The target was a LysR-family regulatory helix-turn-helix protein from Cupriavidus.

Target sequence: MDQLAAMQIFTNIVDRGGCVRASEALGIPKSVIFRSIILLESQLGARLICRTTRNVRLTEEGAYYYGMCKRILSAIAEADLSEGQNQA

Starting antibody Fv, numbered sequentially along each chain: VH: EVQLVQSGPEVKKPGASIKVSCRASGYTLTDSLVTWVRQAPGQGLEWMGWIKSFDGDTNSAQKFQGRVTMTTDTSTSTAYMEVRSLRSDDTAVYYCARKNLDRLTFKMMEYWGQGTLVTVSS VL: DIVMTQSPLSLPVTLGQPASISCRSSRGAFDDDGDIFVNWFQQRPGQSPRRLIHNVSNRASGVPDRFSGSGSRTDFTLKISRVEAEDVGVYYCMQSDDDQKTFGQGTKVEIK

A model of the two together, with the target as the first chain:
């Protein structure tokens, strides 16, 4: 599975407050969103999203991984900007 | 290789405080989730709380709120857990456990310290 | 808090025979299709705890395949298909889907 795509899907679920809203924002079917999170949790060996609440809530591992994902994704965005600036 | 080394055993009087340390070797703590668990003699495991080492965010068991402070020092790769106003029923082995993402394999790795015996007696 | 109740609390076993440990939660997942996130830990005598199973049924890295987890809703089971001498110790279930994590009481496995 594409780790960066999985990170983007996960962070959008959290940022937008649910799989439906993440699906709309990313243009990805909701079924793919669900499958991607299940696969991500399996790969990590940790549950990220709580199953005991109606709303999207993070497990402790989920909160840790969310912060990590945001930092990684930001670093990639910064590298892309630096590359474009240097090519001129 | 990551190893977690906790501070040595201590004997305390009721009303005192204890600060248990948990030092990682081989990895920096800037991206760790540190969990604290204790075990009274002959008893089961009891979750105390966690701290994210990157931003210092914490959550603790309701039973310990107001008495427990968790901190980290990233320059020494050390997590700390302090229990104040100790009572005899705080006698336990205190464990730290660390979870962090291995950036080469993208797997969540988990490491446990050896435990720290804290005895509270009058 | 979600209460995790284990049975039995003491489990004498014969080498080479199966063993089974039960764990029940006081409540399940909000949706009917989901399980709570249940983990299993092993603590050998004089050692720190070690995770065996995460997310109900997934073996942690390095855990032998004689250990398996199963369950749904509020009822969860850890099985050891053939008990070995090194399996002596106390086994704990834990839920981690709530802000207040909770362990079961523990099940002591010992050789008859």
């Amino acid at each position: 599975m594409d780790q960066l795509a999985a990170m983007q899907i996960f962070t959008n679920i959290v940022d937008r407050g649910g799989c439906v809203r993440a699906s709309e924002a990313l243009g990805i079917p909701k079924s793919v969103i669900f499958r991607s999170i299940i696969l991500l949790e399996s790969q990590l060996g940790a549950r990220l999203i709580c199953r005991t609440t109606r709303n999207v809530r993070l497990t402790e591992e989920g909160a840790y991984y969310y912060g990590m994902c945001k930092r990684i994704l930001s670093a990639i965005a910064e590298a892309d900007l630096s590359e474009g600036q240097n090519q001129a | 290789e990551v190893q977690l080394v906790q501070s040595g055993p201590e004997v305390k009087k009721p009303g005192a405080s204890i600060k248990v340390s948990c030092r990682a070797s081989g990895y920096t703590l800037t991206d760790s989730l540190v969990t604290w668990v204790r075990q009274a003699p002959g008893q089961g495991l009891e979750w105390m709380g966690w701290i994210k080492s990157f931003d210092g965010d914490t959550n603790s068991a309701q039973k310990f709120q107001g008495r427990v402070t968790m901190t980290t020092d990233t320059s020494t790769s050390t997590a700390y857990m302090e229990v104040r106003s100790l009572r005899s029923d705080d006698t336990a082995v205190y464990y730290c456990a660390r979870k962090n993402l291995d950036r080469l394999t993208f797997k969540m790795m988990e490491y446990w310290g050896q435990g720290t015996l804290v005895t509270v007696s009058s | 808090d979600i209460v995790m109740t284990q049975s039995p609390l003491s489990l004498p076993v014969t080498l080479g025979q199966p063993a089974s440990i039960s764990c029940r939660s006081s409540r399940g997942a909000f949706d009917d299709d989901g399980d709570i996130f249940v983990n299993w830990f092993q603590q050998r005598p004089g050692q720190s705890p070690r995770r065996l199973i995460h997310n109900v049924s997934n073996r942690a890295s390095g855990v032998p395949d004689r250990f398996s987890g199963s369950g749904s809703r509020t009822d969860f089971t850890l099985k050891i298909s053939r008990v070995e001498a090194e399996d002596v110790g106390v086994y704990y279930c834990m839920q981690s889907d709530d802000d207040q994590k909770t362990f079961g009481q523990g099940t002591k496995v010992e050789i008859k």

All structures and binding effects described here were predicted by computation, not measured.

## Mutant 1

Following heavy L33V and light F30L, the complex was predicted to be less stable than with the starting design, the first incumbent. In CDR-H1, heavy Leu33 had rested against target Glu60, Glu61 and Tyr64. In CDR-L1, light Phe30 had touched target Thr53 and Arg54 and shared a backbone hydrogen bond with Arg51. The mutant could not be placed reliably, and neither substitution could be blamed alone.

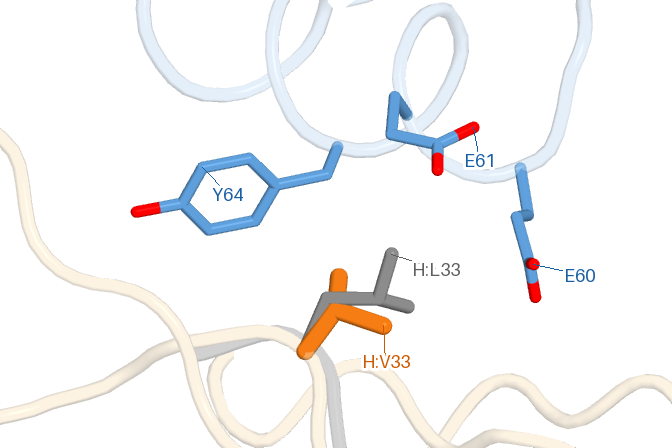
Heavy L33V overlaid on the incumbent's pose, with the old side chain gray, the new one orange and target Glu60, Glu61 and Tyr64 blue. These views use one predicted model apiece and draw its polar contacts as dashes; the text follows the consensus of the predictions, so the two can differ.

## Mutant 2

Heavy D31Y was predicted to weaken binding greatly. Heavy Asp31, in CDR-H1, had formed a salt bridge with target Arg71, touched Met68 and hydrogen-bonded through its backbone to Tyr64. No dependable pose emerged, but losing the charge opposite that arginine was a plausible cause.

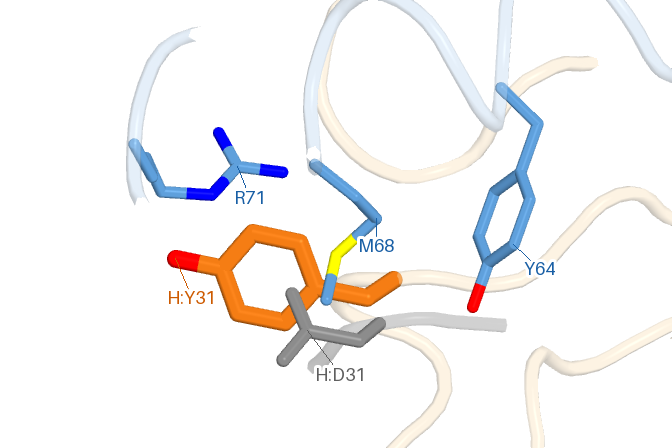
Heavy D31Y with target Tyr64, Met68 and Arg71.

## Mutant 3

The light G34D mutant was predicted to bind tighter than the incumbent and replaced it. Light Gly34, in CDR-L1, had made no steady contact, whereas aspartate lay against target Arg51 and formed a salt bridge. Light Asp97 also gained contacts with target Cys50 and Thr52. The added carboxylate probably helped secure this arginine-rich target loop.

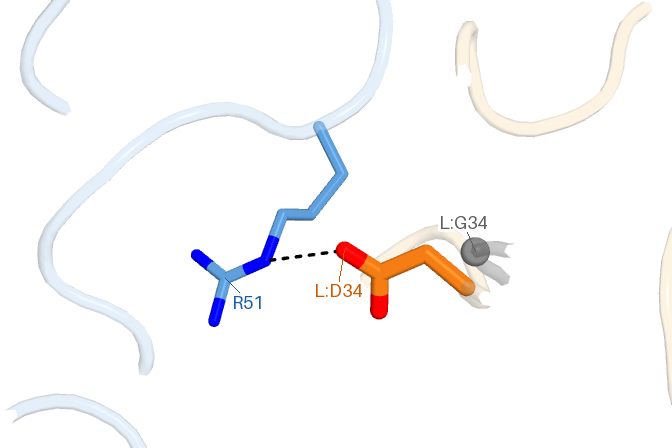
Light G34D with target Arg51.

## Mutant 4

The computed outcome of heavy F54W with light H54G was a loss of binding. In CDR-H2, heavy Phe54 had leaned on target Arg71, while tryptophan met Tyr64 instead. Light His54, a framework residue, had hydrogen-bonded to the backbone of target Gly45, which glycine only grazed. Either change could have been responsible.

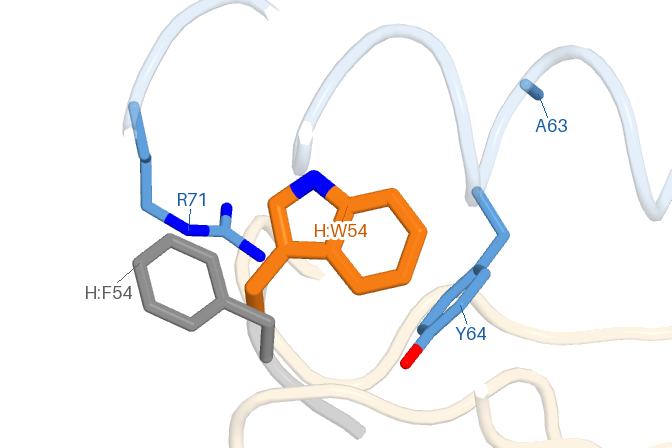
Heavy F54W with target Ala63, Tyr64 and Arg71.

## Mutant 5

In the model, light D31E appeared to leave the antibody worse at binding. Light Asp31, in CDR-L1, had only brushed target Arg51, and the mutant's pose was uncertain. The contacts did not explain why a longer acid hurt.

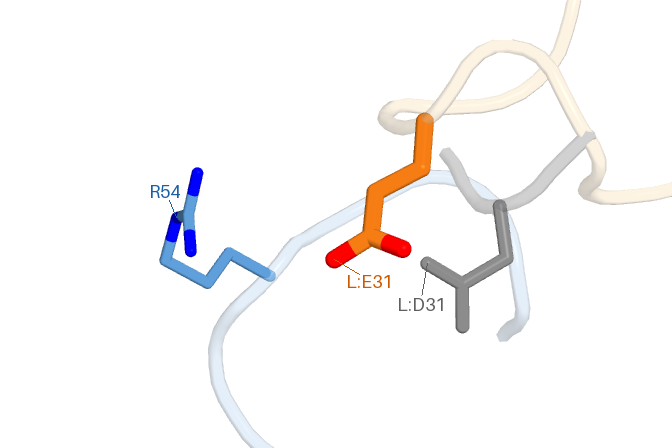
Light D31E overlaid on the incumbent's pose, with target Arg54.

## Mutant 6

Light D97L was expected to weaken binding. Light Asp97, in CDR-L3, had formed a salt bridge with target Arg47 and hydrogen bonds to the backbone of Arg51 and Thr52. Leucine's nonpolar side chain could do neither, leaving only a bond from its backbone to target Arg57. Light Phe30 also lost its bond to target Arg51, suggesting that the aspartate supported neighbouring contacts.

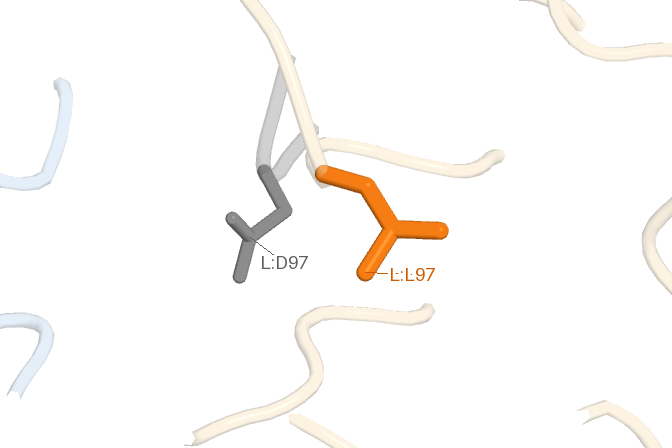
Light D97L, with the incumbent overlaid on the mutant's pose.

## Mutant 7

After heavy D31W and heavy L33E, the modelled complex was far less stable. No trustworthy pose was found. The first substitution removed the charge paired with target Arg71, and the second put an acid where leucine had met target Glu60 and Tyr64. Lost attraction and new repulsion may both have contributed.

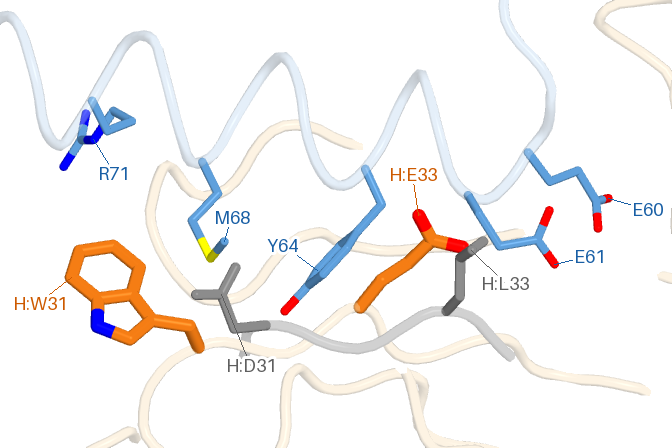
Heavy D31W and L33E with target Glu60, Glu61, Tyr64, Met68 and Arg71.

## Mutant 8

The computation predicted weaker binding for light D97R. The salt bridge to target Arg47 and the bonds to the backbone of Arg51 and Thr52 vanished again, and the new positive charge sat near target Arg57. Since neutral leucine had also fared worse, the missing carboxylate probably mattered apart from any repulsion.

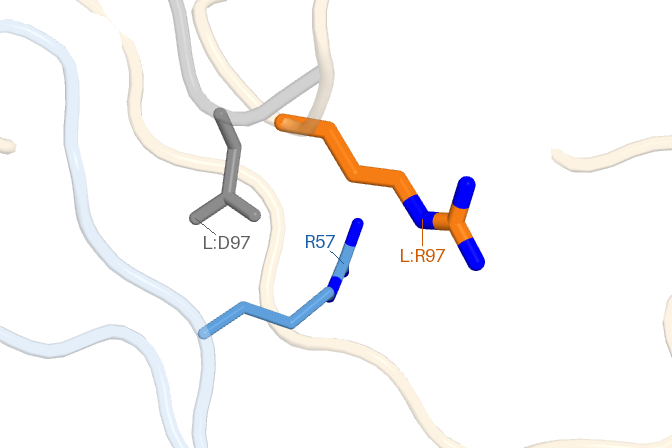
Light D97R with target Arg57, the incumbent overlaid on the mutant's pose.

## Mutant 9

Against the incumbent, the mutant carrying light F37L and light S96Y was predicted to bind more weakly. In CDR-L1, light Phe37 had covered target Ala46 and Arg47, and leucine kept only Arg47. In CDR-L3, light Ser96 had skimmed target Thr59, and tyrosine merely skimmed Thr59 and Glu61. These small differences did not reveal which substitution was costly.

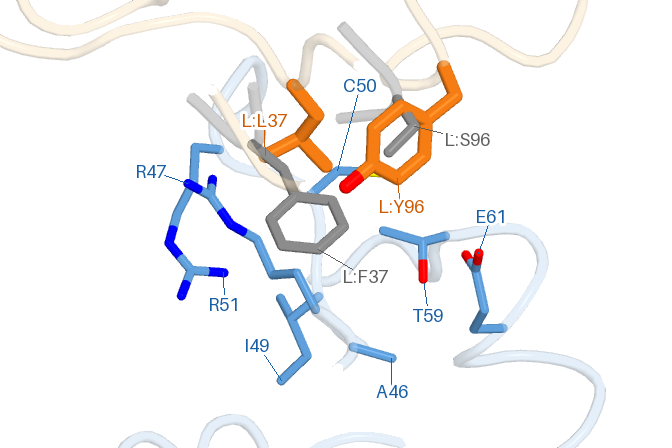
Light F37L and S96Y with target residues including Ala46, Arg47, Thr59 and Glu61.

## Mutant 10

The predicted result of heavy K52Y with heavy K99Y was a loss of binding. In CDR-H2, heavy Tyr52 traded lysine's contact with target Ala63 for contact with Tyr64 and a hydrogen bond to Arg71. In CDR-H3, heavy Tyr99 bonded to the backbone of target Gly45 but gave up lysine's salt bridge with Glu61. Heavy Met108 and light His54 also lost bonds to the target backbone. Together, these losses may have outweighed the new contacts.

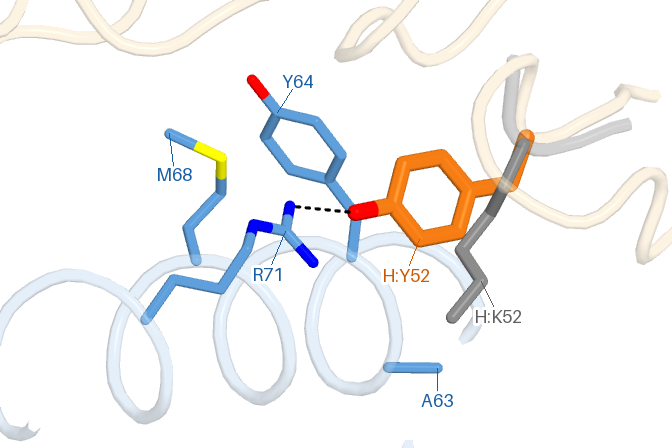
Heavy K52Y with target Ala63, Tyr64, Met68 and Arg71.

## Mutant 11

As modelled, light F37S left the antibody better at binding, and it was carried forward. Serine kept the contact with target Arg47 but not Ala46, and light Ile36 lost contact with target Thr52. These losses did not explain the gain, although a small polar side chain may have suited the charged surroundings better than a hydrophobic one.

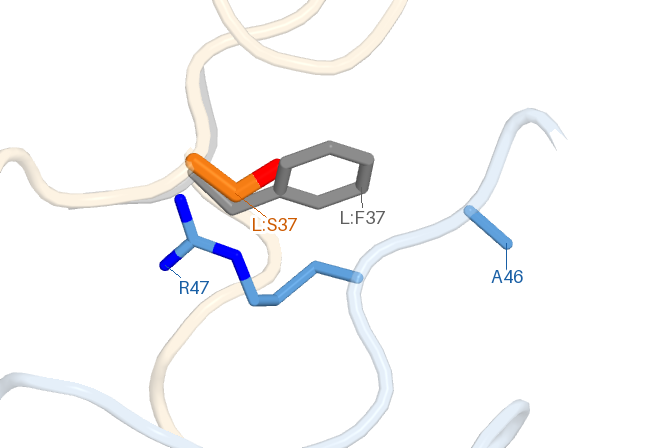
Light F37S with target Ala46 and Arg47.

## Mutant 12

Heavy L33G with light G28R was expected to reduce binding. Heavy Leu33 had nestled against target Glu60, Glu61 and Tyr64, whereas glycine scarcely reached Tyr64, and heavy Lys52 and Phe54 lost contacts too. Light position 28, in CDR-L1, only grazed target Thr52 before and after. Lost heavy-chain packing was the likelier cause, though it was not tested alone.

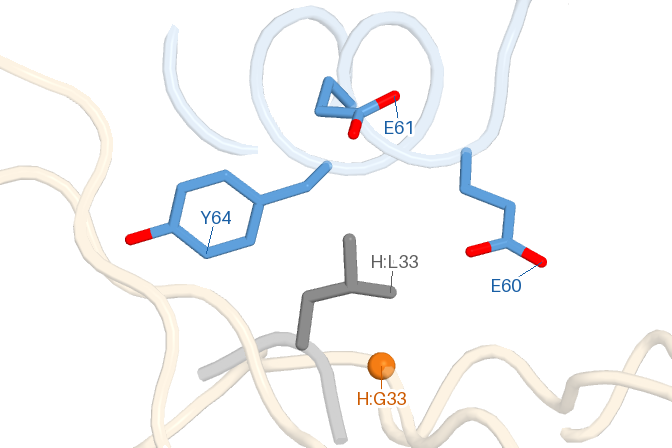
Heavy L33G with target Glu60, Glu61 and Tyr64.

## Mutant 13

Following light D97Y, the predicted complex was less stable. Tyrosine lay against target Cys50 and Arg57 but lost the salt bridge to Arg47 and the bond to the Arg51 backbone. Aromatic packing apparently could not replace the carboxylate either.

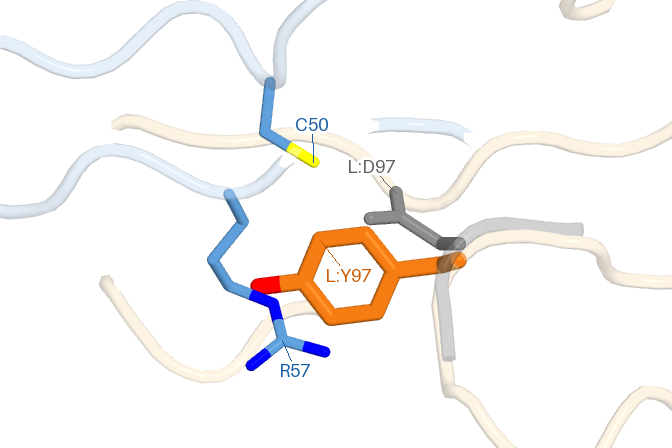
Light D97Y with target Cys50 and Arg57, the incumbent overlaid on the mutant's pose.

## Mutant 14

Light D35N with light N58Q was predicted to strengthen binding, and both joined the incumbent. In CDR-L1, light position 35 kept the bond from its backbone to target Arg47. In CDR-L2, light Asn58 had hardly reached target Ser42, while the longer glutamine touched it and hydrogen-bonded to its backbone. Light Asp97 also gained a bond to the backbone of target Thr52. The extra reach may have helped, but its effect was not separated from that of removing a charge.

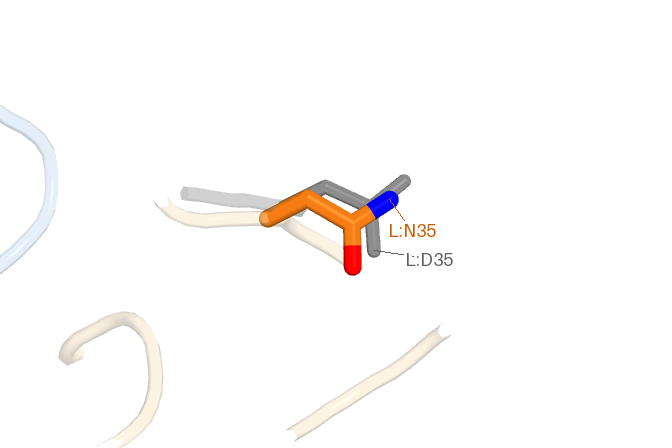
Light D35N, with no target residue near enough to draw.

## Mutant 15

The mutant with heavy S32M and heavy R103V was predicted to bind about as well as the incumbent, which stayed. Heavy position 32, in CDR-H1, only brushed target Tyr64 with either side chain. In CDR-H3, heavy Arg103 had grazed target Met68, and valine made no lasting contact. Both positions seemed peripheral.

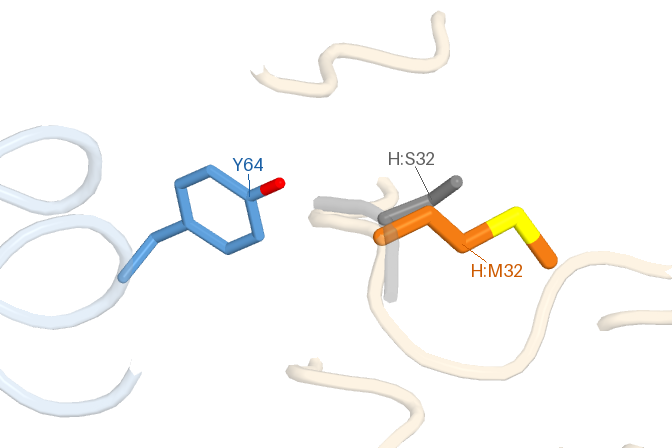
Heavy S32M with target Tyr64.

## Mutant 16

The computed outcome of heavy K52I with light F30L was a gain in binding, and both were kept. Heavy Ile52 lost lysine's bond to the backbone of target Ala63 but stayed against Ala63 and Tyr64, a surface suited to a nonpolar side chain. Nearby, heavy Phe54 gained contacts with target Tyr64 and Gly67, although heavy Phe106 lost some packing. Light Leu30 preserved phenylalanine's contacts and added target Thr52.

Neither substitution could be credited alone. However, light F30L was at least tolerated here, hinting that heavy L33V had caused the loss in mutant 1.

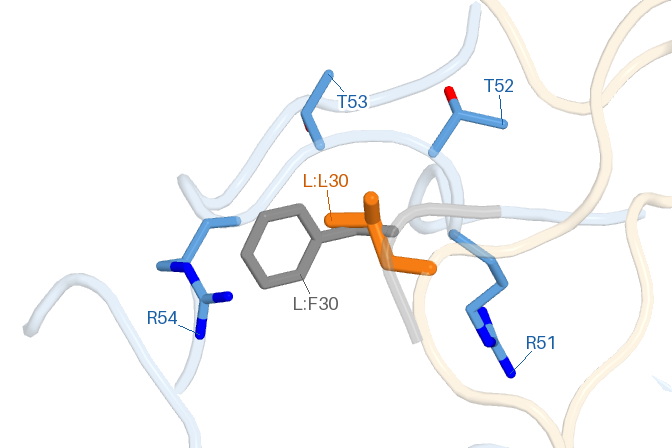
Light F30L with target Arg51, Thr52, Thr53 and Arg54.

## What the predictions favored

Mutant 16 was the best design overall and was predicted to bind far better than the start. It carried heavy K52I and light F30L, G34D, D35N, F37S and N58Q.

Final sequence: VH: EVQLVQSGPEVKKPGASIKVSCRASGYTLTDSLVTWVRQAPGQGLEWMGWIISFDGDTNSAQKFQGRVTMTTDTSTSTAYMEVRSLRSDDTAVYYCARKNLDRLTFKMMEYWGQGTLVTVSS VL: DIVMTQSPLSLPVTLGQPASISCRSSRGALDDDDNISVNWFQQRPGQSPRRLIHNVSQRASGVPDRFSGSGSRTDFTLKISRVEAEDVGVYYCMQSDDDQKTFGQGTKVEIK

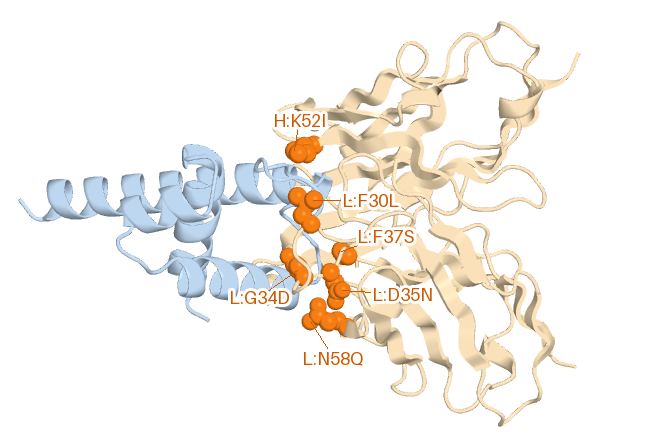
The final complex, with the target pale blue, the binder pale orange and side chains that differ from the start as orange spheres.

The predictions favored complementary charges. Acids at light positions 34, 97 and 99 paired with target Arg51, Arg47 and Arg57, respectively, and heavy Asp31 paired with target Arg71. Heavy Lys99 and light Lys101 answered the target's acidic patch at Glu60 and Glu61. Of these, light Asp99 and Lys101 were never varied.

Along the target helix bearing Tyr64 and Met68, the favored design offered hydrophobic side chains: heavy Leu33, Ile52, Phe54 and Leu101. Its light chain presented a small polar residue at position 37, a glutamine at 58 that reached target Ser42, and a backbone bond from position 30 to target Arg51.

The predictions argued most clearly against replacing heavy Asp31 with an aromatic residue, removing the carboxylate of light Asp97 or lengthening light Asp31. On the weaker evidence of paired substitutions, they also disfavored shrinking or charging heavy Leu33 and giving up the salt bridge of heavy Lys99.